Designing an antibody Fv against an Allomuricauda sorting-domain protein

The target was a secretion system C-terminal sorting domain-containing protein from Allomuricauda, or possibly one domain of it. Its site combined strands and loops, with hydrophobic and charged side chains.

Target sequence: MKKIYFVLLMALPLFSYGQDLVTVNNEPVQELKGFKMYPNPAYGSEVYITTETNGTKDVKVYDVFGEVVLTKRISTNTLDISRLVPGVYVLQVTERKKTMTRKLVVK

Starting Fv: VH: QVQLVQSGAEVKKPGSSVKVSCKASGGTSSNYVISWVRQAPGQGLEYLGWIRLITGSTKYNEKFKGRVTITADKSTSTAYMELSSLRSEDTAVYYCARLDANIDGGGVTFYWGQGTMVTVSS VL: DVVMTQSPLSLPVTLGQPASISCRSSQSFFEDIPEPFFYWFQQRPGQSPRRLIYKFSNLDSGVPDRFSGSGSGTDFTLKISRVEAEDVGVYYCMQILQQPWTFGQGTKLEIK

Predicted starting complex, target first:
């Protein structure tokens, strides 16, 4: 029996208008290989985001209420987080049509 | 120490509107949302929407689009929920809930108002 | 919408016996980060809801240690190791992962 579940809408509204739903079949093949984000917790004004590819990345940062608080396209591995107040965030990174999400803790 | 005090019960006719207030006091955070949740008699909880008090930004449950309006007065730390075109099925207790995002990464702290009964009857 | 499905909806329990309530979401929470988006609430008769568990497994201040939460992905469980008379009420799971925020249907816990 195959369960069809909707993936987090915050990951998908970046590519569409309104609420969009995605069905995920428990296949991790869509993850960014070699994804690393550090430091986490972040104490400074930057975090580093690397992948095996290290290509251009589209980054969205959501607060815990689901609001986008930072949107950035980075061609380096550095994301400026100086405008984020301390708290917990969900960071969504898209590189070459593959998407990874990760909790970011800002201190 | 956070307290939420809501306005009193309302009896309304179908087709009218109701505006419920929620005054927040206490706490040290200014970066919070006030959300609205209702509960019909004997039923579960249903989310209506929220407002971020410091910015005035809102989100609404699309089920109520066009009928619900959430506003806030920052100077009094008071949020308002107005529901228009009332029907008998809108009879419910309406709660405000304040959600504080914890600085230490501990998630969201919920503080609930006492509830406001809104009765819609002919 | 993310559908939160609770089971059972009615839970009569003998005093001192364990109780277990499940909540299943129609969407997977992030594997590594479900905790800021999932909550359990208790609503005693005639009262406003109160948060029991945040981060799906952390007890709020004043919540007895006989309550525990667990789960991941789409499946979450609230357990009470020994039910006491004060535990009577309705229990709700909630997601704030995406709009609209949704609750489970509620599980009414009663003493047999």
């Amino acid at each position: 029996m195959k369960k069809i579940y909707f993936v987090l809408l915050m990951a998908l509204p970046l590519f569409s208008y309104g609420q969009d739903l995605v069905t995920v079949n428990n296949e991790p093949v869509q993850e960014l290989k070699g994804f690393k984000m550090y430091p986490n917790p972040a104490y400074g004004s930057e975090v580093y985001i690397t992948t095996e590819t290290n290509g251009t990345k589209d980054v969205k940062v959501y607060d815990v209420f689901g609001e986008v608080v930072l949107t950035k396209r980075i061609s380096t591995n550095t994301l400026d987080i100086s405008r984020l107040v301390p708290g917990v965030y969900v960071l969504q990174v898209t590189e070459r049509k593959k998407t990874m999400t990760r909790k970011l803790v800002v201190k | 120490q956070v307290q939420l005090v809501q306005s009193g019960a309302e009896v309304k006719k179908p087709g009218s509107s109701v505006k419920v207030s929620c005054k927040a006091s206490g706490g040290t955070s200014s970066n919070y949302v006030i959300s609205w949740v209702r509960q019909a008699p004997g039923q579960g909880l249903e989310y209506l929407g929220w407002i971020r008090l410091i910015t005035g930004s809102t989100k609404y449950n699309e089920k109520f689009k066009g009928r619900v309006t959430i506003t806030a007065d920052k100077s009094t730390s008071t949020a308002y929920m107005e529901l228009s075109s009332l029907r008998s099925e809108d009879t419910a207790v309406y709660y405000c809930a304040r959600l504080d995002a914890n600085i230490d990464g501990g998630g969201v702290t919920f503080y609930w108002g006492q509830g406001t009964m809104v009765t819609v009857s002919s | 919408d993310v559908v939160m499905t609770q089971s059972p909806l009615s839970l009569p329990v003998t005093l001192g016996q364990p109780a277990s309530i499940s909540c299943r979401s129609s969407q997977s929470f992030f594997e590594d980060i479900p905790e800021p988006f999932f909550y359990w609430f208790q609503q005693r008769p005639g009262q406003s809801p109160r948060r029991l568990i945040y981060k799906f497994s952390n007890l709020d201040s004043g919540v007895p240690d006989r309550f525990s939460g667990s789960g991941s992905g789409t499946d979450f469980t609230l357990k009470i190791s020994r039910v006491e008379a004060e535990d009577v009420g309705v229990y709700y799971c909630m997601q704030i992962l995406q709009q609209p925020w949704t609750f489970g249907q509620g599980t009414k816990l009663e003493i047999k």

Numbering is sequential along each chain. Binder residues are marked VH or VL, and unmarked residues are the target's. Initially the Fv packed around Val64, Phe65 and Val90 and formed salt bridges with Asp63 and Lys103. All structures and outcomes came from computation, not from measurement.

1. The first candidate combined VH Asn102Asp, VL Ile33Val and VL Ile96Thr. VL Ile33 had packed against Val90, Arg102 and Lys103, while VH Asn102 grazed Gly87 and VL Ile96 grazed Val64. With these changes, predicted binding persisted about unchanged, so the start remained the parent sequence. In a different pose, the smaller valine still reached Val90 and Arg102, perhaps preserving enough packing.

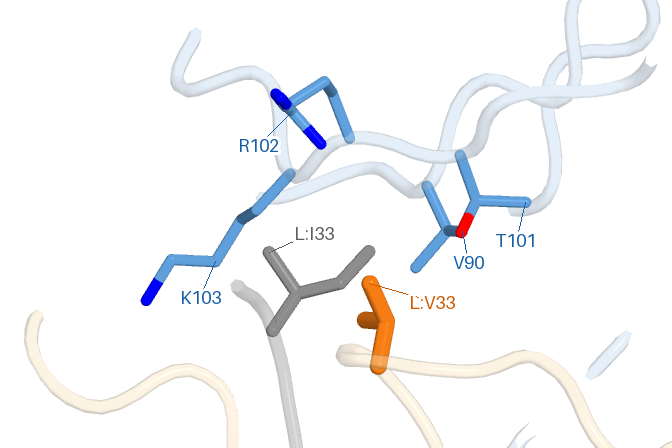
VL Ile33Val is shown with the old side chain gray, the new orange, and target Val90, Thr101, Arg102 and Lys103 blue. Only one of the repeated predictions is pictured each time, with dashes for its possible hydrogen bonds; a bond that most other predictions lack is treated as absent in the text.

2. The binder was changed by VH Arg52Tyr, VH Ile103Val and VL Leu97Val. The arginine had formed a salt bridge with Asp63; the others made only glancing contacts. What followed was a large predicted impairment. No reliable pose emerged, so blaming the missing positive charge remained conjecture.

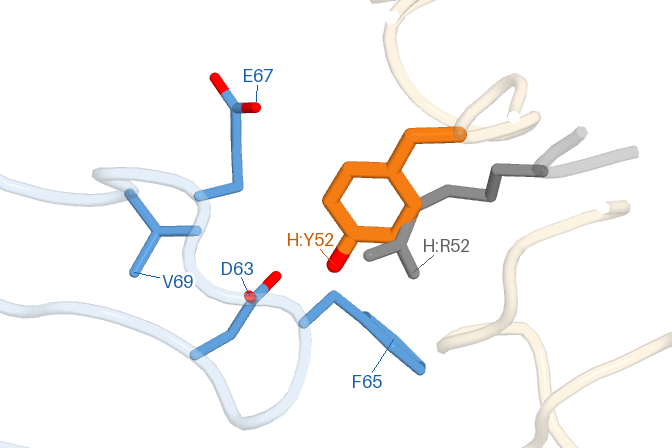
VH Arg52Tyr is shown with target Asp63, Phe65 and Glu67.

3. VH Gly105Glu, VH Gly106Glu and VL Pro36Ile replaced residues that at most brushed Val64 or Val88. They yielded a binder predicted to grip more firmly, which became the parent sequence. In CDR-H3, VH Glu106 formed a salt bridge with Lys103 and lay against Val105, while VL Ile36 met Val64 and Lys103. VH Glu105 found no lasting partner. Charge pairing and added packing probably helped, though neither was isolated.

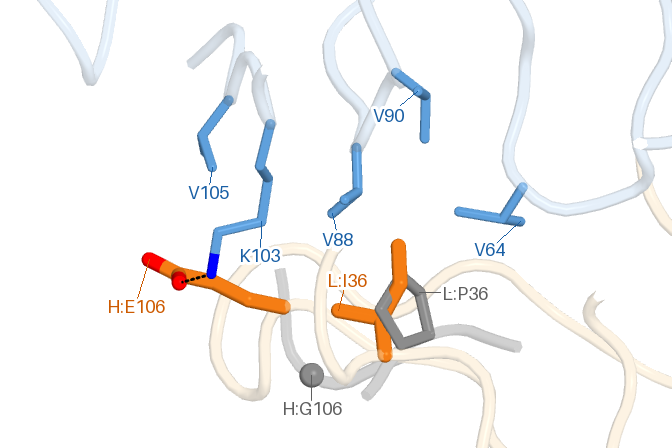
VL Pro36Ile and VH Gly106Glu are shown with target Val64, Lys103 and Val105.

4. Next came VL Pro34Trp, VL Phe37Asn and VL Trp101Val. The proline had no stable contact, the phenylalanine covered Val64 and Val90, and the tryptophan rested on Phe65. This variant was expected to bind less tightly than the parent sequence. VL Asn37 only skimmed Val64 and the other replacements held nothing, suggesting that the lost rings had supplied useful hydrophobic cover.

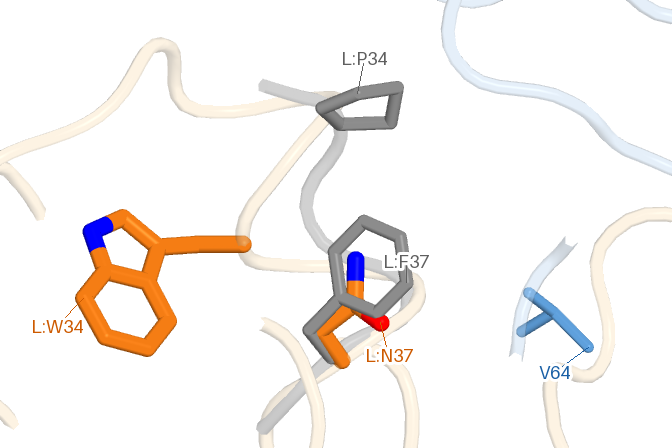
VL Pro34Trp and VL Phe37Asn are shown with target Val64, the old binder overlaid on the new pose.

5. VH Val33Ile, VH Arg52Lys and VH Ala101Met altered, respectively, a contact with Phe65, salt bridges to Asp63 and Glu67, and a light touch on Val64 and Phe65. The binder bearing them was predicted to stick about as well as the parent sequence, which was retained. Isoleucine and lysine preserved the old contacts, as their similar chemistry would suggest. Methionine added packing at Val64, Gly87 and Val88 without evident net benefit.

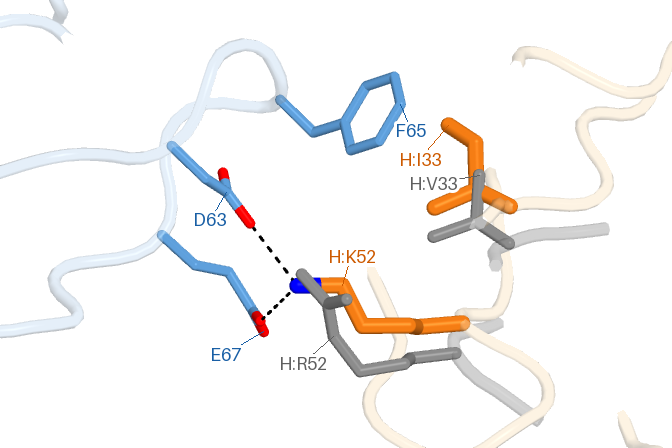
VH Arg52Lys and VH Val33Ile are shown with target Asp63, Phe65 and Glu67.

6. VH Arg52Lys returned with VH Glu106Phe and VL Ile33Ala. The arginine had paired with Asp63 and Glu67 and the glutamate with Lys103, while the isoleucine lay against Phe6. When these changes were applied, modelled binding weakened greatly. Lysine kept the Asp63 bridge but not the one to Glu67, and phenylalanine met Val88 and Val105. Since lysine had been tolerated before, losing the Lys103 bridge or shortening VL Ile33 seemed likelier causes.

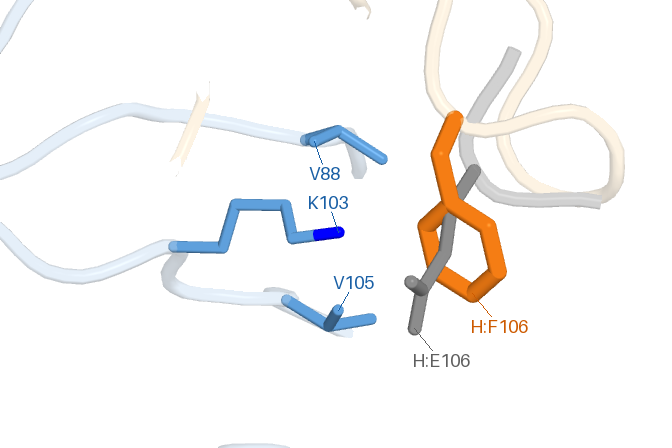
VH Glu106Phe is shown with target Val88, Lys103 and Val105.

7. The binder was changed by VH Ala101Met, VL Gln98Arg and VL Trp101Tyr. Of the old residues, only the tryptophan had packed closely, against Phe65. No net effect on binding was predicted, and the parent sequence stayed. Methionine again reached Val64, Gly87 and Val88, arginine met Val7, and tyrosine scarcely reached Phe65. Gains and losses may have cancelled.

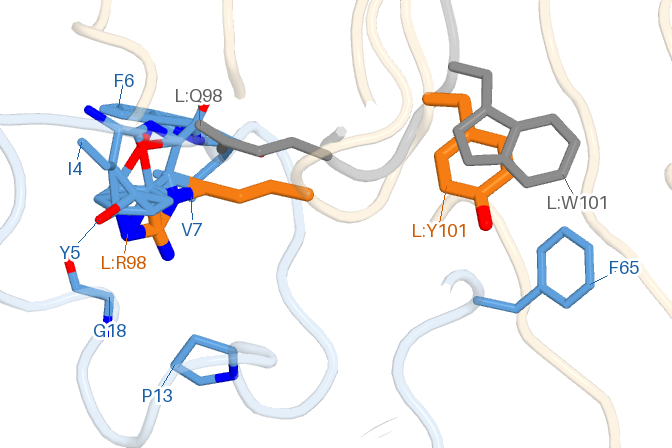
VL Gln98Arg and VL Trp101Tyr are shown with target Ile4, Val7 and Phe65.

8. VH Leu99Asn, VL Glu35Asp and VL Phe37Pro replaced partners of Phe65, Lys103 and the Val64–Val90 patch, respectively. They yielded a far looser computed grip. Asparagine and aspartate kept their partners, but proline left the patch, and VH Glu106 lost its salt bridge. Removing the ring and constraining the CDR-L1 backbone may have disturbed the wider interface.

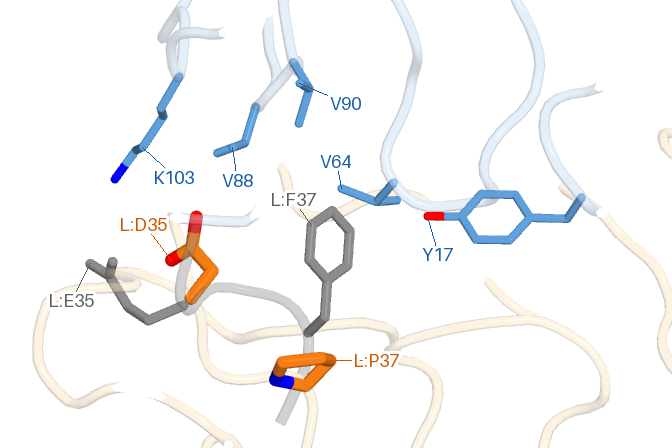
VL Glu35Asp and VL Phe37Pro are shown with target Val64, Val90 and Lys103.

9. This candidate carried VH Glu106Arg, VL Pro34Leu and VL Phe37Asn. The glutamate had paired with Lys103, the phenylalanine had covered Val64 and Val90, and the proline was unengaged. The variant was expected to bind less tightly. None of the new residues held a contact. Although VH Glu105 took over the Lys103 bridge, that apparently could not offset the charge reversal and lost packing.

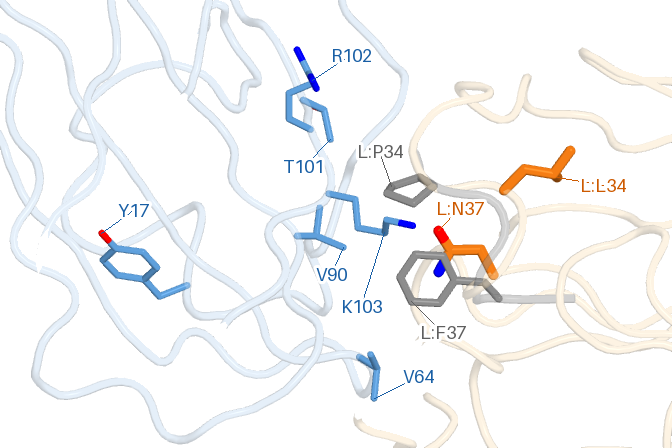
VL Pro34Leu and VL Phe37Asn are shown with target Val64, Val90 and Lys103.

10. VH Ile103Phe came with VL Glu31His and VL Gln98Arg. The isoleucine had rested against Pro86, Gly87 and Lys107, while the others brushed the target's N-terminal stretch. The binder bearing them was predicted to stick worse than the parent sequence. Phenylalanine kept Pro86 and Gly87 but lost Lys107, and neither VL replacement engaged. The ring may have fitted less well, though these small differences left the cause uncertain.

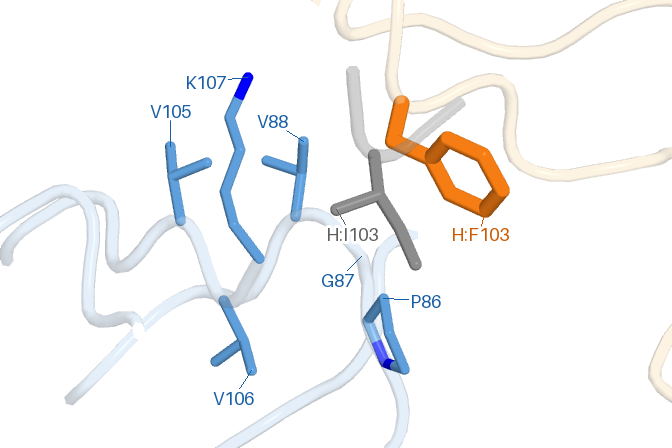
VH Ile103Phe is shown with target Pro86, Gly87 and Lys107.

11. VH Ser57Asn, VH Glu106Phe and VL Ile33Val replaced residues that had hydrogen-bonded to Glu67, paired with Lys103 and contacted Phe6, respectively. When they were applied, predicted binding weakened. The valine reached Val90 and Lys103, but neither new VH residue kept a stable contact. Losing those polar interactions was a plausible cause.

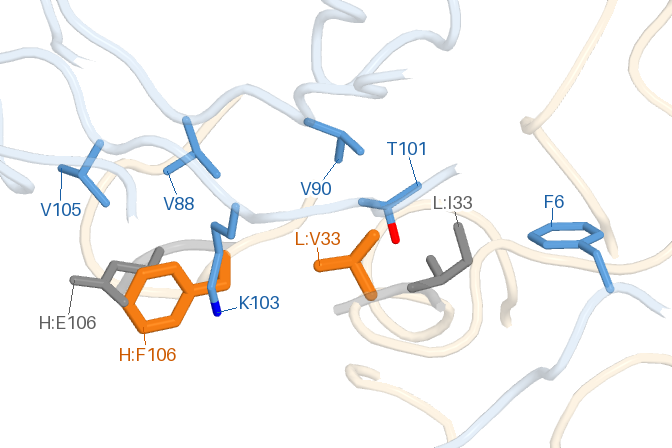
VL Ile33Val and VH Glu106Phe are shown with target Phe6, Val90, Lys103 and Val105.

12. The binder was changed by VH Ser30Thr, VH Ala101Glu and VL Phe37Tyr. The serine had no regular partner, the alanine grazed Val64 and Phe65, and the phenylalanine covered Val64 and Val90. Enhanced binding was predicted, and this candidate became the parent sequence. In a new pose, VH Glu101 lay against Val64 and Gly87 and hydrogen-bonded to the Val88 backbone. VL Tyr37 kept the ring's packing and added a hydrogen bond to the Asp63 backbone, while VH Thr30 stayed unengaged. The backbone bonds probably helped, but their shares could not be separated.

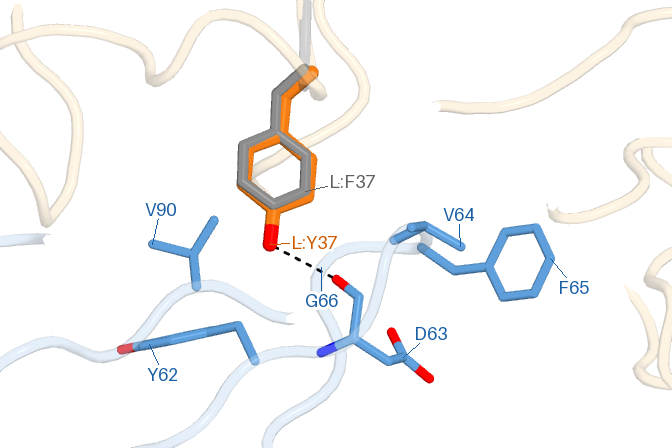
VL Phe37Tyr is shown with target Asp63, Val64 and Val90, the old binder overlaid on the new pose.

13. Next were VH Arg52Lys, VH Val108Glu and VL Ile96Tyr. The arginine had engaged Asp63 and Phe65, the valine sat against Val64 and Phe65, and the isoleucine skimmed the same loop. They yielded a much weaker predicted grip. Lysine and tyrosine preserved the old contacts, but VH Glu108 hardly reached Val64. Placing a charge against hydrophobic side chains was the likeliest cost.

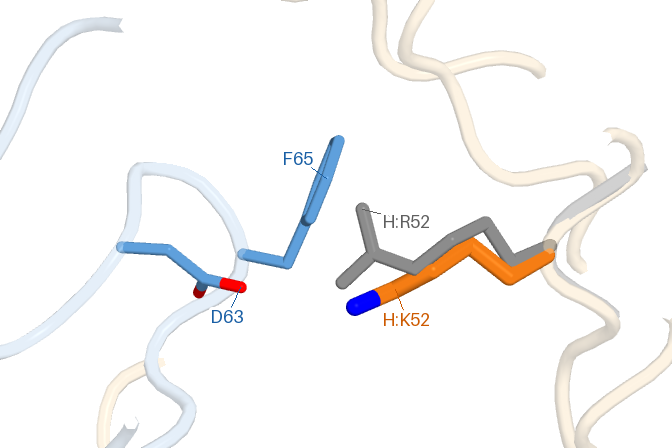
VH Arg52Lys is shown with target Asp63 and Phe65, the old binder overlaid on the new pose.

14. VH Trp50Lys, VL Ile96Gln and VL Leu97Asn replaced a ring lying against Glu67 and aliphatic side chains lightly touching the loop around Gly66. The variant was expected to bind far less tightly. VH Lys50 and VH Arg52 gained salt bridges to Glu67, while VH Lys59 lost its own. Rearranged charge pairs apparently could not make up for the lost nonpolar bulk.

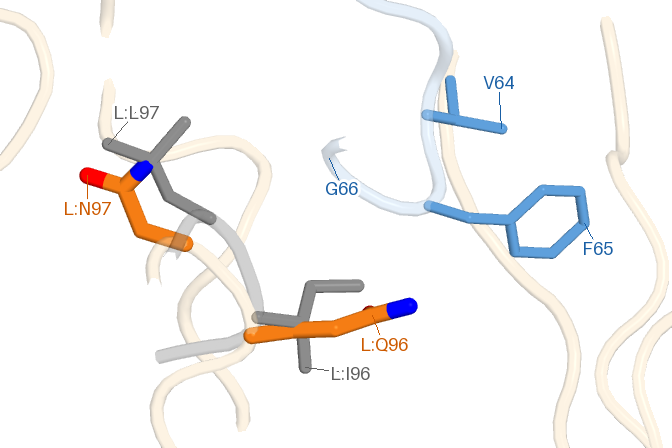
VL Ile96Gln and VL Leu97Asn are shown with target Val64, Phe65 and Gly66.

15. VH Glu106Trp was combined with VL Phe29Tyr and VL Phe30Ser. The glutamate had engaged Val88 and Lys103, VL Phe29 grazed Gln92, and VL Phe30 covered Tyr62, Val90, Gln92 and Thr101. This binder was predicted to stick far worse than the parent sequence. Tryptophan contacted Val88, Val90 and Lys103 without a salt bridge, and both VL positions disengaged. The missing ring and charge pair probably both contributed.

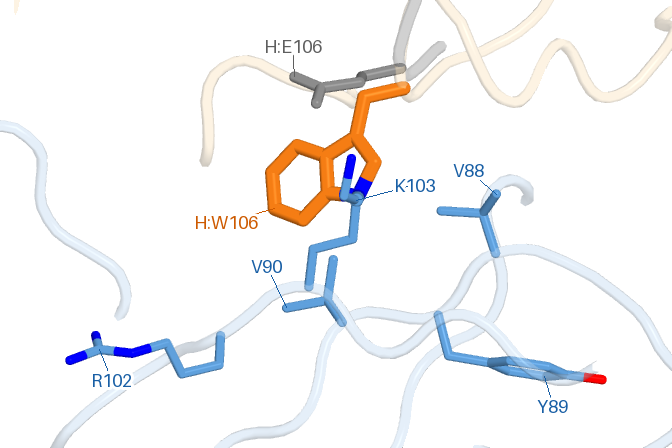
VH Glu106Trp is shown with target Val88, Val90 and Lys103, the old binder overlaid on the new pose.

16. VH Trp50Tyr, VH Leu99Met and VH Glu106Tyr altered partners of Glu67, Phe65 and Lys103, respectively. When they were applied, computed binding weakened. VH Tyr50 hydrogen-bonded to Glu67, methionine retained Phe65, and VH Tyr106 lay across Val88, Lys103 and Val105. Once again, aromatic packing seemed a poor substitute for the salt bridge.

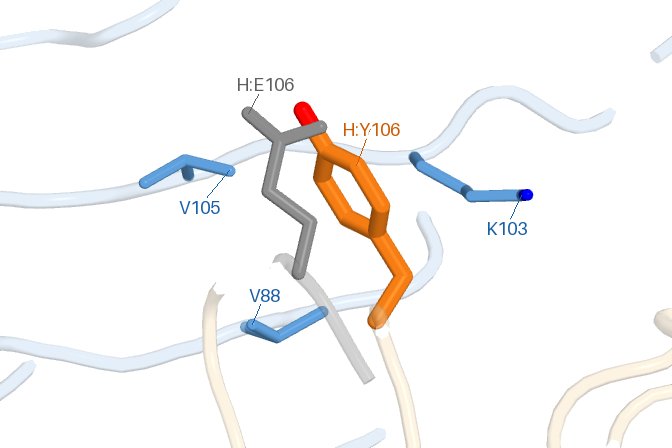
VH Glu106Tyr is shown with target Val88, Lys103 and Val105.

17. The binder was changed by VH Lys59His, VH Glu101His and VH Val108Phe. The lysine had paired with Glu67, the glutamate had bonded to the Val88 backbone, and the valine had contacted Val64 and Phe65. A large predicted impairment followed. Phenylalanine kept both partners, but VH His59 disengaged and VH His101 packed without the backbone bond. Those polar losses were plausible causes, as was crowding by the larger ring.

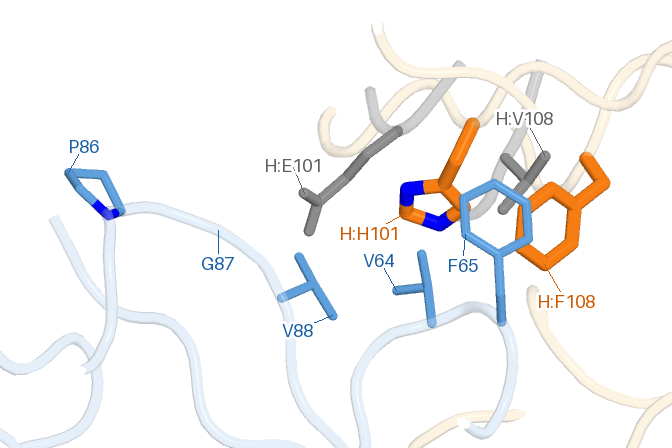
VH Glu101His and VH Val108Phe are shown with target Val64, Phe65 and Val88.

The best design was candidate 12, predicted to bind far better than the start, with a confidently modelled interface. It carried VH Gly105Glu, VH Gly106Glu and VL Pro36Ile from candidate 3, plus VH Ser30Thr, VH Ala101Glu and VL Phe37Tyr.

Final Fv: VH: QVQLVQSGAEVKKPGSSVKVSCKASGGTSTNYVISWVRQAPGQGLEYLGWIRLITGSTKYNEKFKGRVTITADKSTSTAYMELSSLRSEDTAVYYCARLDENIDEEGVTFYWGQGTMVTVSS VL: DVVMTQSPLSLPVTLGQPASISCRSSQSFFEDIPEIYFYWFQQRPGQSPRRLIYKFSNLDSGVPDRFSGSGSGTDFTLKISRVEAEDVGVYYCMQILQQPWTFGQGTKLEIK

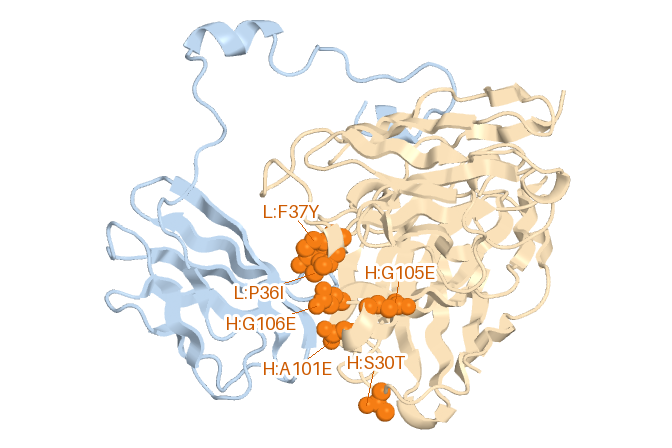
The final complex is shown with the target pale blue, the binder pale orange, and side chains that differ from the start as orange spheres.

For this target, the predictions favored a hydrophobic centre edged by polar partners, although every change was judged alongside others. Phe65 was surrounded by VH Val33, VH Leu99, VH Val108 and VL Trp101. Aromatic rings at VL positions 30 and 37 covered Val90 and its surroundings, with VL Tyr37 and VH Glu101 adding hydrogen bonds to the target backbone. Positive VH Arg52 and VH Lys59 matched Asp63 and Glu67, beside the ring of VH Trp50, while acidic VH Glu106 and VL Glu35 matched Lys103.

The predictions disfavored candidates that removed the rings at VL 30, VL 37 or VH 50, put a charge at VH 108, dropped the positive charge at VH 52 or VH 59, or traded VH Glu106 for an aromatic or basic residue. They favored adding polar bonds while keeping the hydrophobic cover intact.